# Fitting an antibody Fv to an arginine-rich helix and its adjoining loop

The site on this target, an endonuclease domain-containing protein from Microbacteriaceae, posed a mixed chemical problem. A helix crowded with arginines ran into a glycine-containing loop with exposed backbone, while hydrophobic and acidic side chains lay close by. A binder had to accommodate charge, backbone polarity and nonpolar surface within a small area.

Target sequence: MVRFRLRRLGIGVRCQVTIGGVGRVDFVIGDCLILEADGGTHDGDGRHRDRVRDATAMALGFVTLRFDTAQILHDWPLVEAAVLAALDRGLHLSV

Starting Fv: VH: QVQLVQSGAEVKKPGASVKVSCKASGYGSFVYYMNWVRQAPGQGLEWMGNIAISDDDINYNEKFKNRVTMTRDTSTSTVYMELSSLRSEDTAVYYCARSYRASLAYWGQGTLVTVSS VL: DIVMTQSPDSLAVSLGERATINCKSSQSLYDSLEKKNFLTWYQQKPGQPPKLLIYWADIRFSGVPDRFSGSGSGTDFTLTISSLQAEDVAVYYCQNYDVDGSTFGGGTKVEIK

The two are predicted to dock like this:
């Protein structure tokens, strides 16, 4: 769904990308903008692992936008606005 | 600032091919789709297809699918459109245009291709 | 395929008066999840490439004067120039934007009466 929506805006996106030291992420836009979709119920261990992954990715030069599945399915305009703002600011480009 | 610069005008014979280039300058262009739109003299705009510079997503208008090839060179931020088996009705100005928020915000200067016997 | 039909084909308007251009699509361009209409307006002057005026039916692109406005939803859309200026003489095109297949309207030529 995310790739379909981004393509409709004229934005290319790679899916299920493995990043060394981070693991597999749901989407990458450009060089370094990660987009993660969190599904289901989050437990404490799951939230901790996500935070560790996001911090690790940041240290490696990536920026992560993280949304839950409900936002993607029922509040796509919010997800879209965040992605478009990140692109306008160049957060998808390597320094 | 996004700028798109296209290759120069071409004169071709029927049955030949033409390859038009479009070089993108400016911030972040490689994550967007580059579109090709043509305009015959005195006529409207006709979408031919697009290519994502960052991945291999290429979409062609069915009308041109068997005659058009779109390619890219990411190292130079350049895309190419090649149209084969040219006919007189392919005489047109060919534009590249980069996507922005579900629209075509940035356009090249156009490349006139004249097909004549 | 979506067919985009513009009317009128040409329009003559006195300086300072309102110009109204219509665009109809054969299918709804409204997306309920995006909450947007995927309809775009362009201006093209002789010898120049098109310029983006309005995207998502009613959003002005950066630098477009306030006299240009877009309206409509679903299948019926309107471009309005509230007070025509000499520099607004051009052909105007609507477009259904889609990465898998975009379609342009036939154009509307606007002239000074």
């Amino acid at each position: 769904m995310v790739r379909f929506r981004l393509r409709r805006l004229g934005i290319g996106v790679r899916c299920q990308v493995t990043i060394g030291g981070v693991g597999r992420v749901d989407f990458v836009i450009g060089d370094c903008l990660i987009l993660e979709a969190d599904g289901g119920t989050h437990d404490g261990d799951g939230r901790h692992r996500d935070r560790v992954r996001d911090a690790t990715a940041m240290a490696l030069g990536f920026v992560t936008l993280r949304f839950d599945t409900a936002q993607i399915l029922h509040d796509w305009p919010l997800v879209e606005a965040a992605v478009l703002a990140a692109l306008d600011r160049g957060l998808h480009l390597s320094v | 600032q996004v700028q798109l610069v296209q290759s120069g005008a071409e004169v071709k014979k029927p049955g030949a091919s033409v390859k038009v280039s479009c070089k993108a300058s400016g911030y972040g262009s490689f994550v967007y789709y580059m579109n090709w739109v043509r305009q015959a003299p005195g006529q409207g705009l006709e979408w031919m297809g697009n290519i994502a510079i960052s991945d291999d997503d290429i979409n062609y208008n069915e009308k041109f699918k068997n005659r058009v090839t779109m390619t890219r060179d990411t190292s130079t931020s350049t895309v190419y459109m090649e149209l084969s088996s040219l006919r007189s009705e392919d005489t047109a100005v060919y534009y590249c245009a980069r996507s922005y928020r579900a629209s075509l915000a940035y356009w090249g200067q156009g490349t006139l291709v004249t097909v004549s016997s | 395929d979506i067919v985009m039909t513009q009317s009128p084909d040409s329009l003559a308007v006195s300086l300072g008066e309102r110009a109204t251009i219509n665009c109809k699509s054969s299918q709804s361009l409204y997306d309920s999840l995006e909450k947007k209409n995927f309809l775009t307006w362009y201006q093209q002057k002789p010898g120049q490439p098109p310029k983006l005026l309005i995207y998502w039916a009613d959003i002005r692109f950066s630098g477009v004067p306030d006299r240009f406005s877009g309206s409509g939803s679903g299948t019926d859309f309107t471009l309005t120039i509230s007070s025509l200026q000499a520099e607004d003489v051009a052909v105007y095109y609507c477009q259904n934007y889609d990465v898998d297949g975009s379609t342009f309207g036939g154009g509307t030529k606007v002239e000074i009466k």

Every binding outcome here came from scoring the interface of a predicted structure, so neither structures nor outcomes were measured. Numbering is sequential along each chain. Binder residues carry the label VH or VL, and unlabelled residues belong to the target.

In the starting model, VH Val31, VH Tyr33 and VH Ala102 made backbone hydrogen bonds with Gly12, Gly10 and Leu9, respectively. Acidic residues from both chains met Arg3, Arg5, Arg7 and Arg8. This Fv was the first working design, and each mutant was built from and compared with the working design of the moment.

## The helix and the glycine loop

Binding was assessed for the mutant carrying VH D55N with VL L33I and Y97R; it was predicted to bind less strongly than the working design. VH Asn55 gained a hydrogen bond to the Val13 backbone. However, VL Ile33 kept only Arg5 where leucine had also reached Met1 and Trp76, and VL Arg97 found no steady partner. Placing a positive charge near Arg8 may have added to the cost.

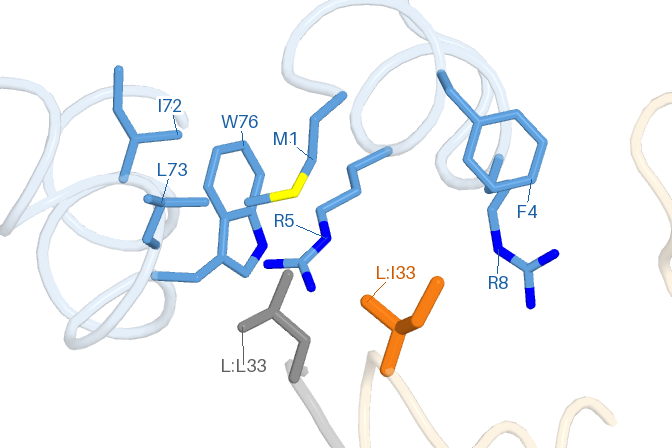
VL L33I near Met1, Arg5 and Trp76, with the old side chain gray, the new one orange and target residues blue. These views use one predicted model apiece and draw its polar contacts as dashes; the discussion ignores those that don't recur across predictions.

As a variant of the working design, VH Y27F, Y32Q, Y33P and S54A was a weaker predicted binder. In CDR-H1, VH Pro33 still lay against Gly10 but lost the tyrosine's hydrogen bonds to Arg7 and the Gly10 backbone. Proline has neither a hydroxyl nor a backbone NH, which made it a plausible culprit, although packing on Leu93 also faded.

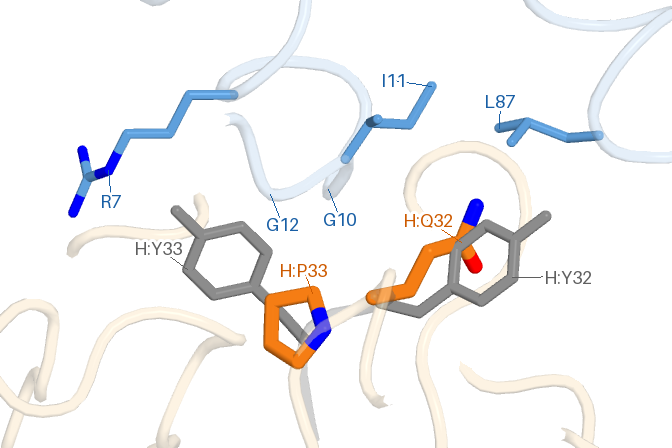
VH Y33P and Y32Q beside Arg7, Gly10 and Ile11.

The computed effect of VH Y33L and Y100L with VL D31F on binding was strongly detrimental. The complex could not be modelled with confidence, so the new contacts were unknown. The mutations removed the VH Tyr33 ring from the glycine loop and the VL Asp31 charge that had paired with Arg5 and Arg8, and either loss could have mattered.

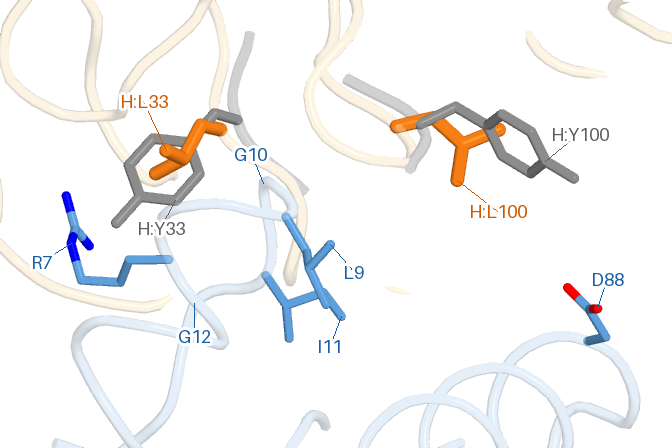
VH Y33L and Y100L with Arg7, Leu9, Gly10 and Asp88.

Under VH R101E and A102T with VL F38G, predicted affinity went down. The charge reversal in CDR-H3 gave up a salt bridge to Asp88 and packing on Leu84, and it put a carboxylate near Glu80. VH Thr102 lost the backbone bond to Leu9, though VH Glu101 now made one. VL Gly38 had no ring to lay against Arg8.

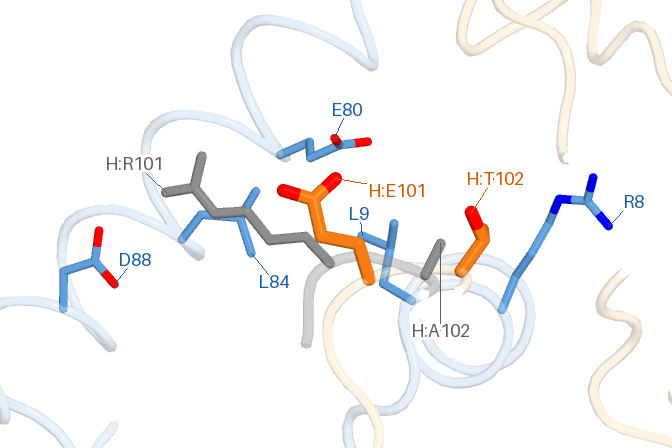
VH R101E and A102T near Leu9, Glu80, Leu84 and Asp88.

Binding was assessed for VH Y27R and A102G with VL E34L; the mutant was predicted to bind more strongly and became the working design. VL Glu34 had bonded to Arg5 and Trp76 but sat near the like-charged Glu80. Leucine instead packed against Arg5, Arg8 and Leu9, probably relieving that repulsion. VH Arg27 added a hydrogen bond to the Ser94 backbone. VH Gly102 kept its bond to Leu9 and perhaps made room for VL Phe38 and VL Trp56, which now reached that leucine.

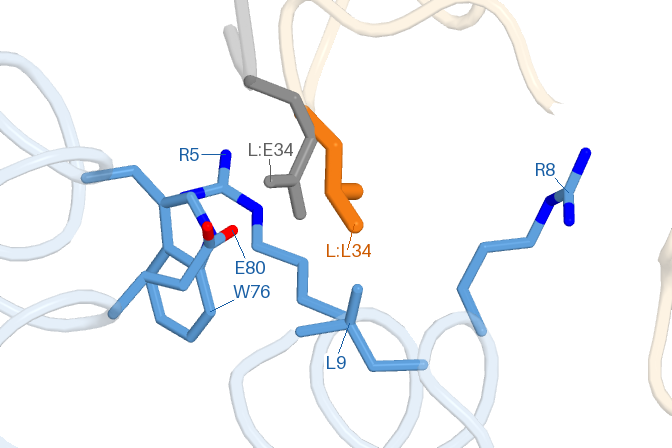
VL E34L among Arg5, Arg8, Leu9, Trp76 and Glu80.

## The heavy-chain loops around Gly10

The mutant combining VH R27Y, A52V and S99D with VL L33E was predicted to be about as effective a binder as the working design, and it was not kept. VH Tyr27 traded the Ser94 hydrogen bond for one to the target's Asp31, while VH Asp99 lost the serine's bond to Gly10. VL Glu33 gained a salt bridge to Arg5 as VL Asp98 lost one to Arg8. Gains and losses appeared to cancel.

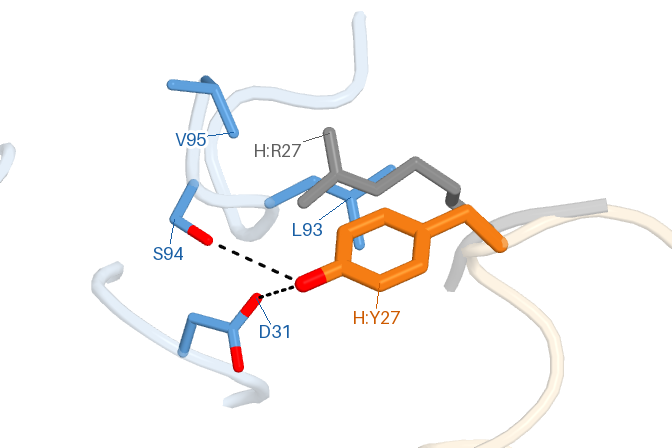
VH R27Y beside the target's Asp31, Leu93 and Ser94.

The effect of VH S99Q and G102S with VL Y97H on modelled binding was detrimental. VH Gln99 reached the Arg8 backbone, but VH Ser102 lost the bond to Leu9 and VL His97 lost the one to Arg8. VL Leu34 also slipped off both residues. Larger side chains in CDR-H3 may have crowded the end of the helix.

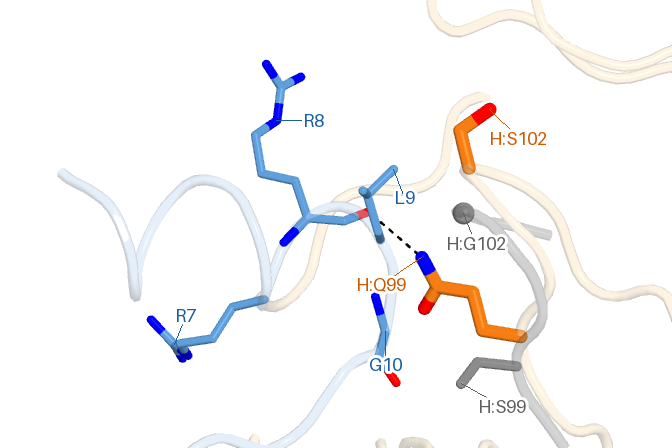
VH S99Q and G102S next to Arg8, Leu9 and Gly10.

Under VH Y33Q and Y100N with VL F38V, predicted affinity fell steeply. No reliable pose emerged to explain the fall. In the working design, VH Tyr33 had covered Arg7, Gly10 and Ile11, and VL Phe38 had covered Arg8 and Leu9, so the loss of broad aromatic surfaces was a reasonable suspect.

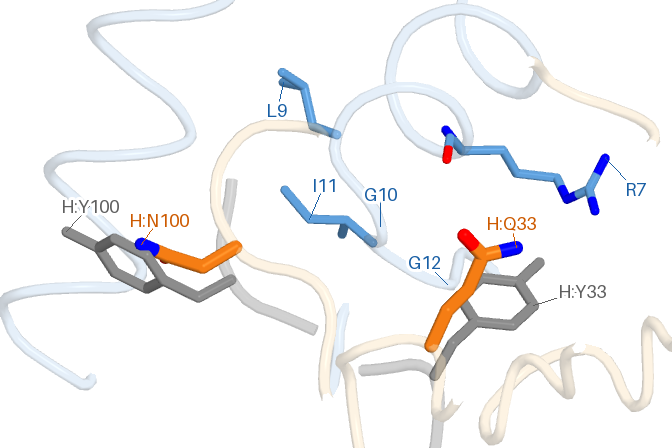
VH Y33Q and Y100N with Arg7, Leu9, Gly10 and Ile11.

Binding was assessed for VH M34I, D55E and S99A with VL V99P; the mutant was predicted to bind more strongly, and all its mutations were carried forward. In CDR-H2, VH Glu55 kept the bond to the Val13 backbone, packed on Gly12 and formed a salt bridge with Arg3, plausibly through its extra reach. VL Pro99 touched Arg8 as well as Arg7. VH Ala99 stayed against Gly10 without the serine's hydrogen bond, and VH Ile34 made no steady contact.

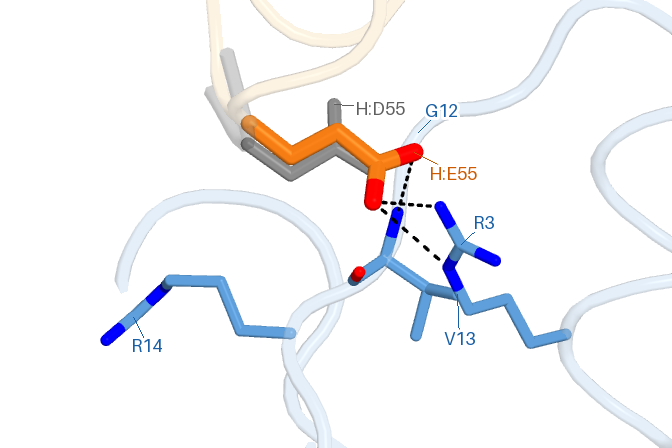
VH D55E near Arg3, Gly12 and Val13.

## The light-chain loops and the Leu93 edge

As a variant of this working design, VH G28L with VL Y97S and P99R was a far weaker predicted binder. In CDR-L3, VL Arg99 only grazed Arg7 and Arg8, where proline had packed, and neighbouring VL Asp100 lost its salt bridge to Arg7. Repulsion among arginines was a likely contributor. VL Ser97 retained the backbone bond to Arg8, and VH Leu28 gained nothing.

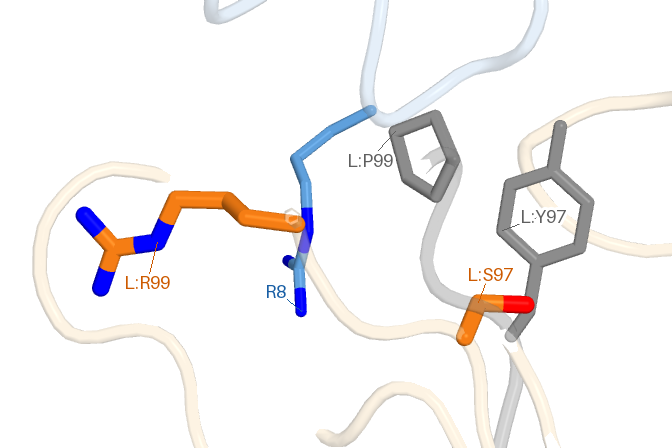
VL P99R and Y97S near Arg8, with the old binder laid onto the new pose.

The predicted effect of VH F30M with VL D31I and F38M was detrimental. VL Ile31 could pack on Arg8 but could not pair with its charge, and VL Met38 failed to reproduce the ring's packing on Arg8 and Leu9. VH Met30 let go of Gly30 and Leu93. New contacts from VH Val31 and VH Tyr32 evidently did not compensate.

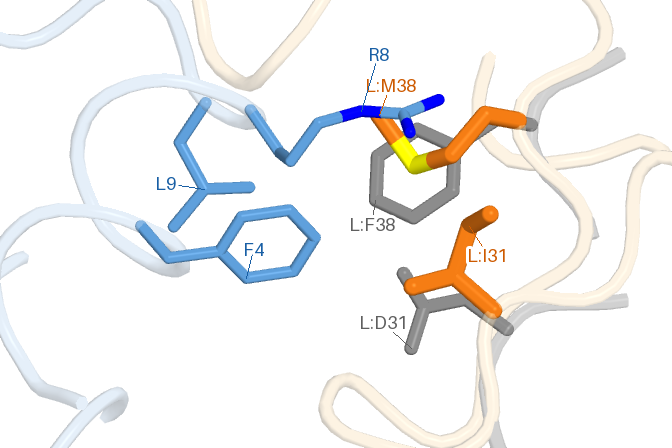
VL D31I and F38M beside Phe4, Arg8 and Leu9.

Under VH F30I and S54T with VL L33V, predicted affinity held about steady, and the working design stayed unchanged. VH Ile30 kept Leu93 while losing Gly30, VL Val33 packed on Arg5, and VH Thr54 remained peripheral. VH Arg27 exchanged Leu93 packing for a salt bridge to the target's Asp31. This edge seemed to tolerate some rearrangement.

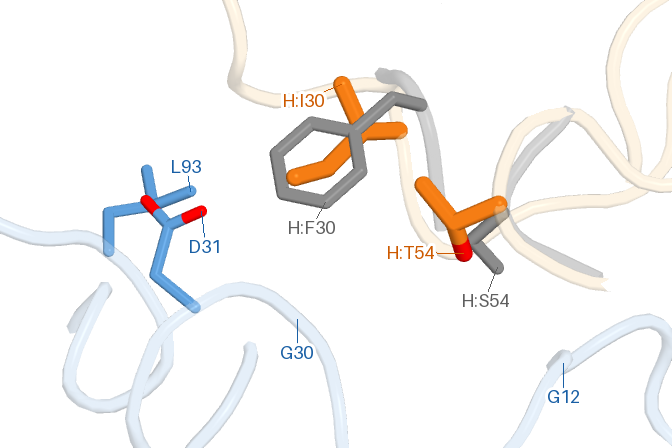
VH F30I and S54T near the target's Gly12, Gly30, Asp31 and Leu93.

Binding was assessed for VH I53L with VL L33D and L34F; the mutant was predicted to bind more strongly and became the working design. In CDR-L1, VL Asp33 formed a salt bridge with Arg5, which leucine had only brushed. VL Phe34 kept Arg5, Arg8 and Leu9 and extended to Trp76 and Glu80. Since VH Leu53 made no steady contact, the gain probably came from the light chain, where an acid met the arginine and an uncharged ring spanned neighbouring helices.

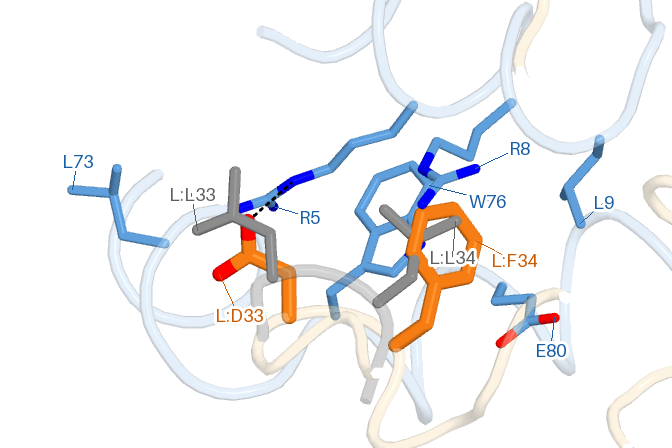
VL L34F and L33D among Arg5, Arg8, Leu9, Trp76 and Glu80.

## CDR-H1 and the helical face

As a variant of the working design, VH R27M, F30H, D57R and R101L was a much weaker predicted binder. VH Asp57 had paired with Arg3 and Arg7, whereas arginine put a like charge beside Arg7. VH Leu101 preserved the Leu9 backbone bond and Leu84 packing but lost the Asp88 salt bridge. The CDR-H1 mutations also loosened contact with Leu93, so charge could not be assigned all the blame.

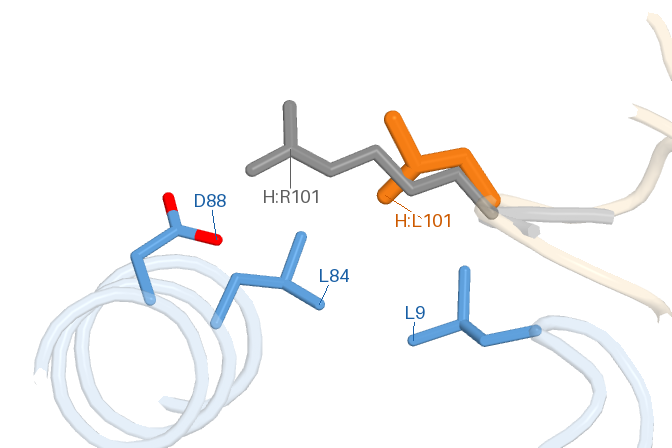
VH R101L near Leu9, Leu84 and Asp88.

The computed effect of VH V31Q and Y100W with VL F38Q was severely detrimental. VH Gln31 added contacts with Ile29 and His92, and VH Trp100 skimmed Leu9 as tyrosine had. VL Gln38 bonded to the Arg8 backbone but left Leu9, while VL Tyr97 lost its own bond to Arg8. A polar amide may have suited this spot poorly, but the contacts did not explain the size of the drop.

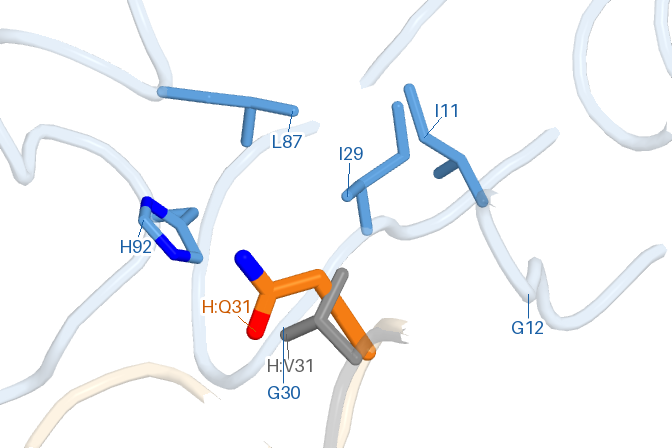
VH V31Q beside Gly12, Ile29 and His92.

Under VH F30S and Y33F with VL F34G, expected affinity went down. VH Phe33 kept the Gly10 backbone bond and most of the packing but had no hydroxyl for Arg7. VH Ser30 lost Gly30 and Leu93, and VL Gly34 gave up the ring's packing across the helices. VL Asp31 and VL Tyr97 also lost their bonds to Arg8, suggesting a looser light-chain fit.

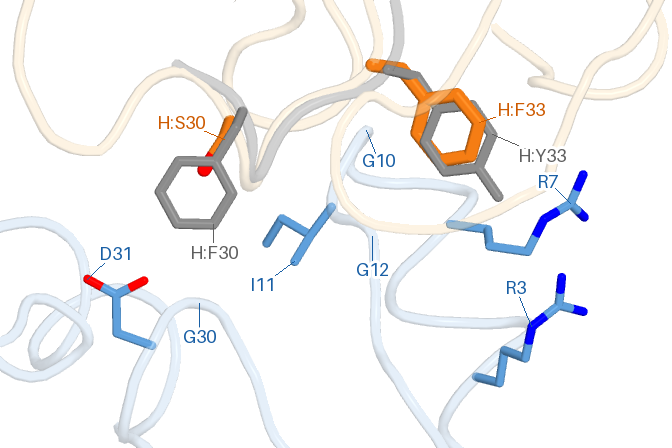
VH Y33F and F30S near Arg7, Gly10, Ile11 and Gly30.

Binding was assessed for VH R27F, Y32S and S54L with VL D33V; the mutant was predicted to bind less strongly. VH Phe27 retained Leu93 without the Ser94 bond, and VH Ser32 no longer reached Ile11. VL Val33 packed on Arg5 and Trp76 but forfeited the salt bridge, while VH Leu54 stayed marginal. The added hydrophobicity apparently did not repay these losses.

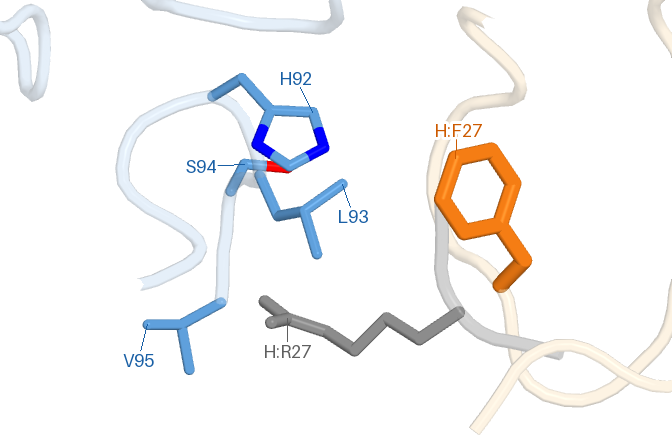
VH R27F beside His92, Leu93 and Ser94.

The mutant with VH G28V and VL D33W, K36Y and F38Q was a far weaker predicted binder than the working design. VL Trp33 reached Leu73 but lost the salt bridge to Arg5, and VL Tyr36 lost the lysine's bridge to Glu80. VL Gln38 again bonded to the Arg8 backbone as VL Tyr97 lost its bond, hinting that glutamine disturbed this arrangement in both mutants.

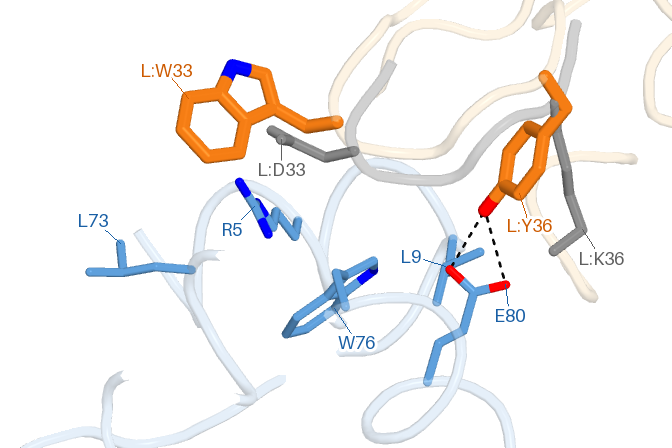
VL D33W and K36Y near Arg5, Leu73 and Glu80.

## The whole interface

The best design was the one established by VH I53L with VL L33D and L34F. Relative to the start, it carried VH Y27R, M34I, I53L, D55E, S99A and A102G, and VL L33D, E34F and V99P. Its predicted binding was far better than that of the starting Fv, and its interface was modelled with confidence.

Final Fv: VH: QVQLVQSGAEVKKPGASVKVSCKASGRGSFVYYINWVRQAPGQGLEWMGNIALSEDDINYNEKFKNRVTMTRDTSTSTVYMELSSLRSEDTAVYYCARAYRGSLAYWGQGTLVTVSS VL: DIVMTQSPDSLAVSLGERATINCKSSQSLYDSDFKKNFLTWYQQKPGQPPKLLIYWADIRFSGVPDRFSGSGSGTDFTLTISSLQAEDVAVYYCQNYDPDGSTFGGGTKVEIK

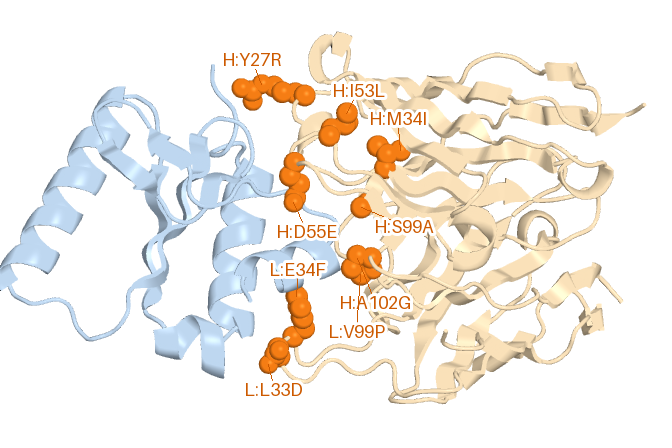
The whole final complex, with the target pale blue, the binder pale orange and side chains that differ from the start as orange spheres.

Because mutations always came in groups, preferences at single positions remained inferences. Along the arginine helix, the predictions favored acids: VH Glu55 and VH Asp57 for Arg3, VH Asp57 and VL Asp100 for Arg7, VL Asp33 for Arg5, and VL Asp31 for Arg8. The target's acids were best met by bases, with VH Arg101 at Asp88 and VL Lys36 at Glu80.

Between these charges, the predictions favored aromatic rings, with VH Tyr33 over the glycine loop and VL Phe34 and VL Phe38 around Arg8 and Leu9. Small residues, VH Ala99 and VH Gly102, suited the close approach to the target's backbone. The Leu93 edge was more permissive, accepting either phenylalanine or isoleucine at VH position 30.

The predictions disfavored mutants that put arginine against the basic helix or an acid near Glu80, traded salt bridges for hydrophobic bulk, or replaced VH Tyr33 or VL Phe38. New contacts at the rim did not make up for losses around Arg7, Arg8 and Leu9.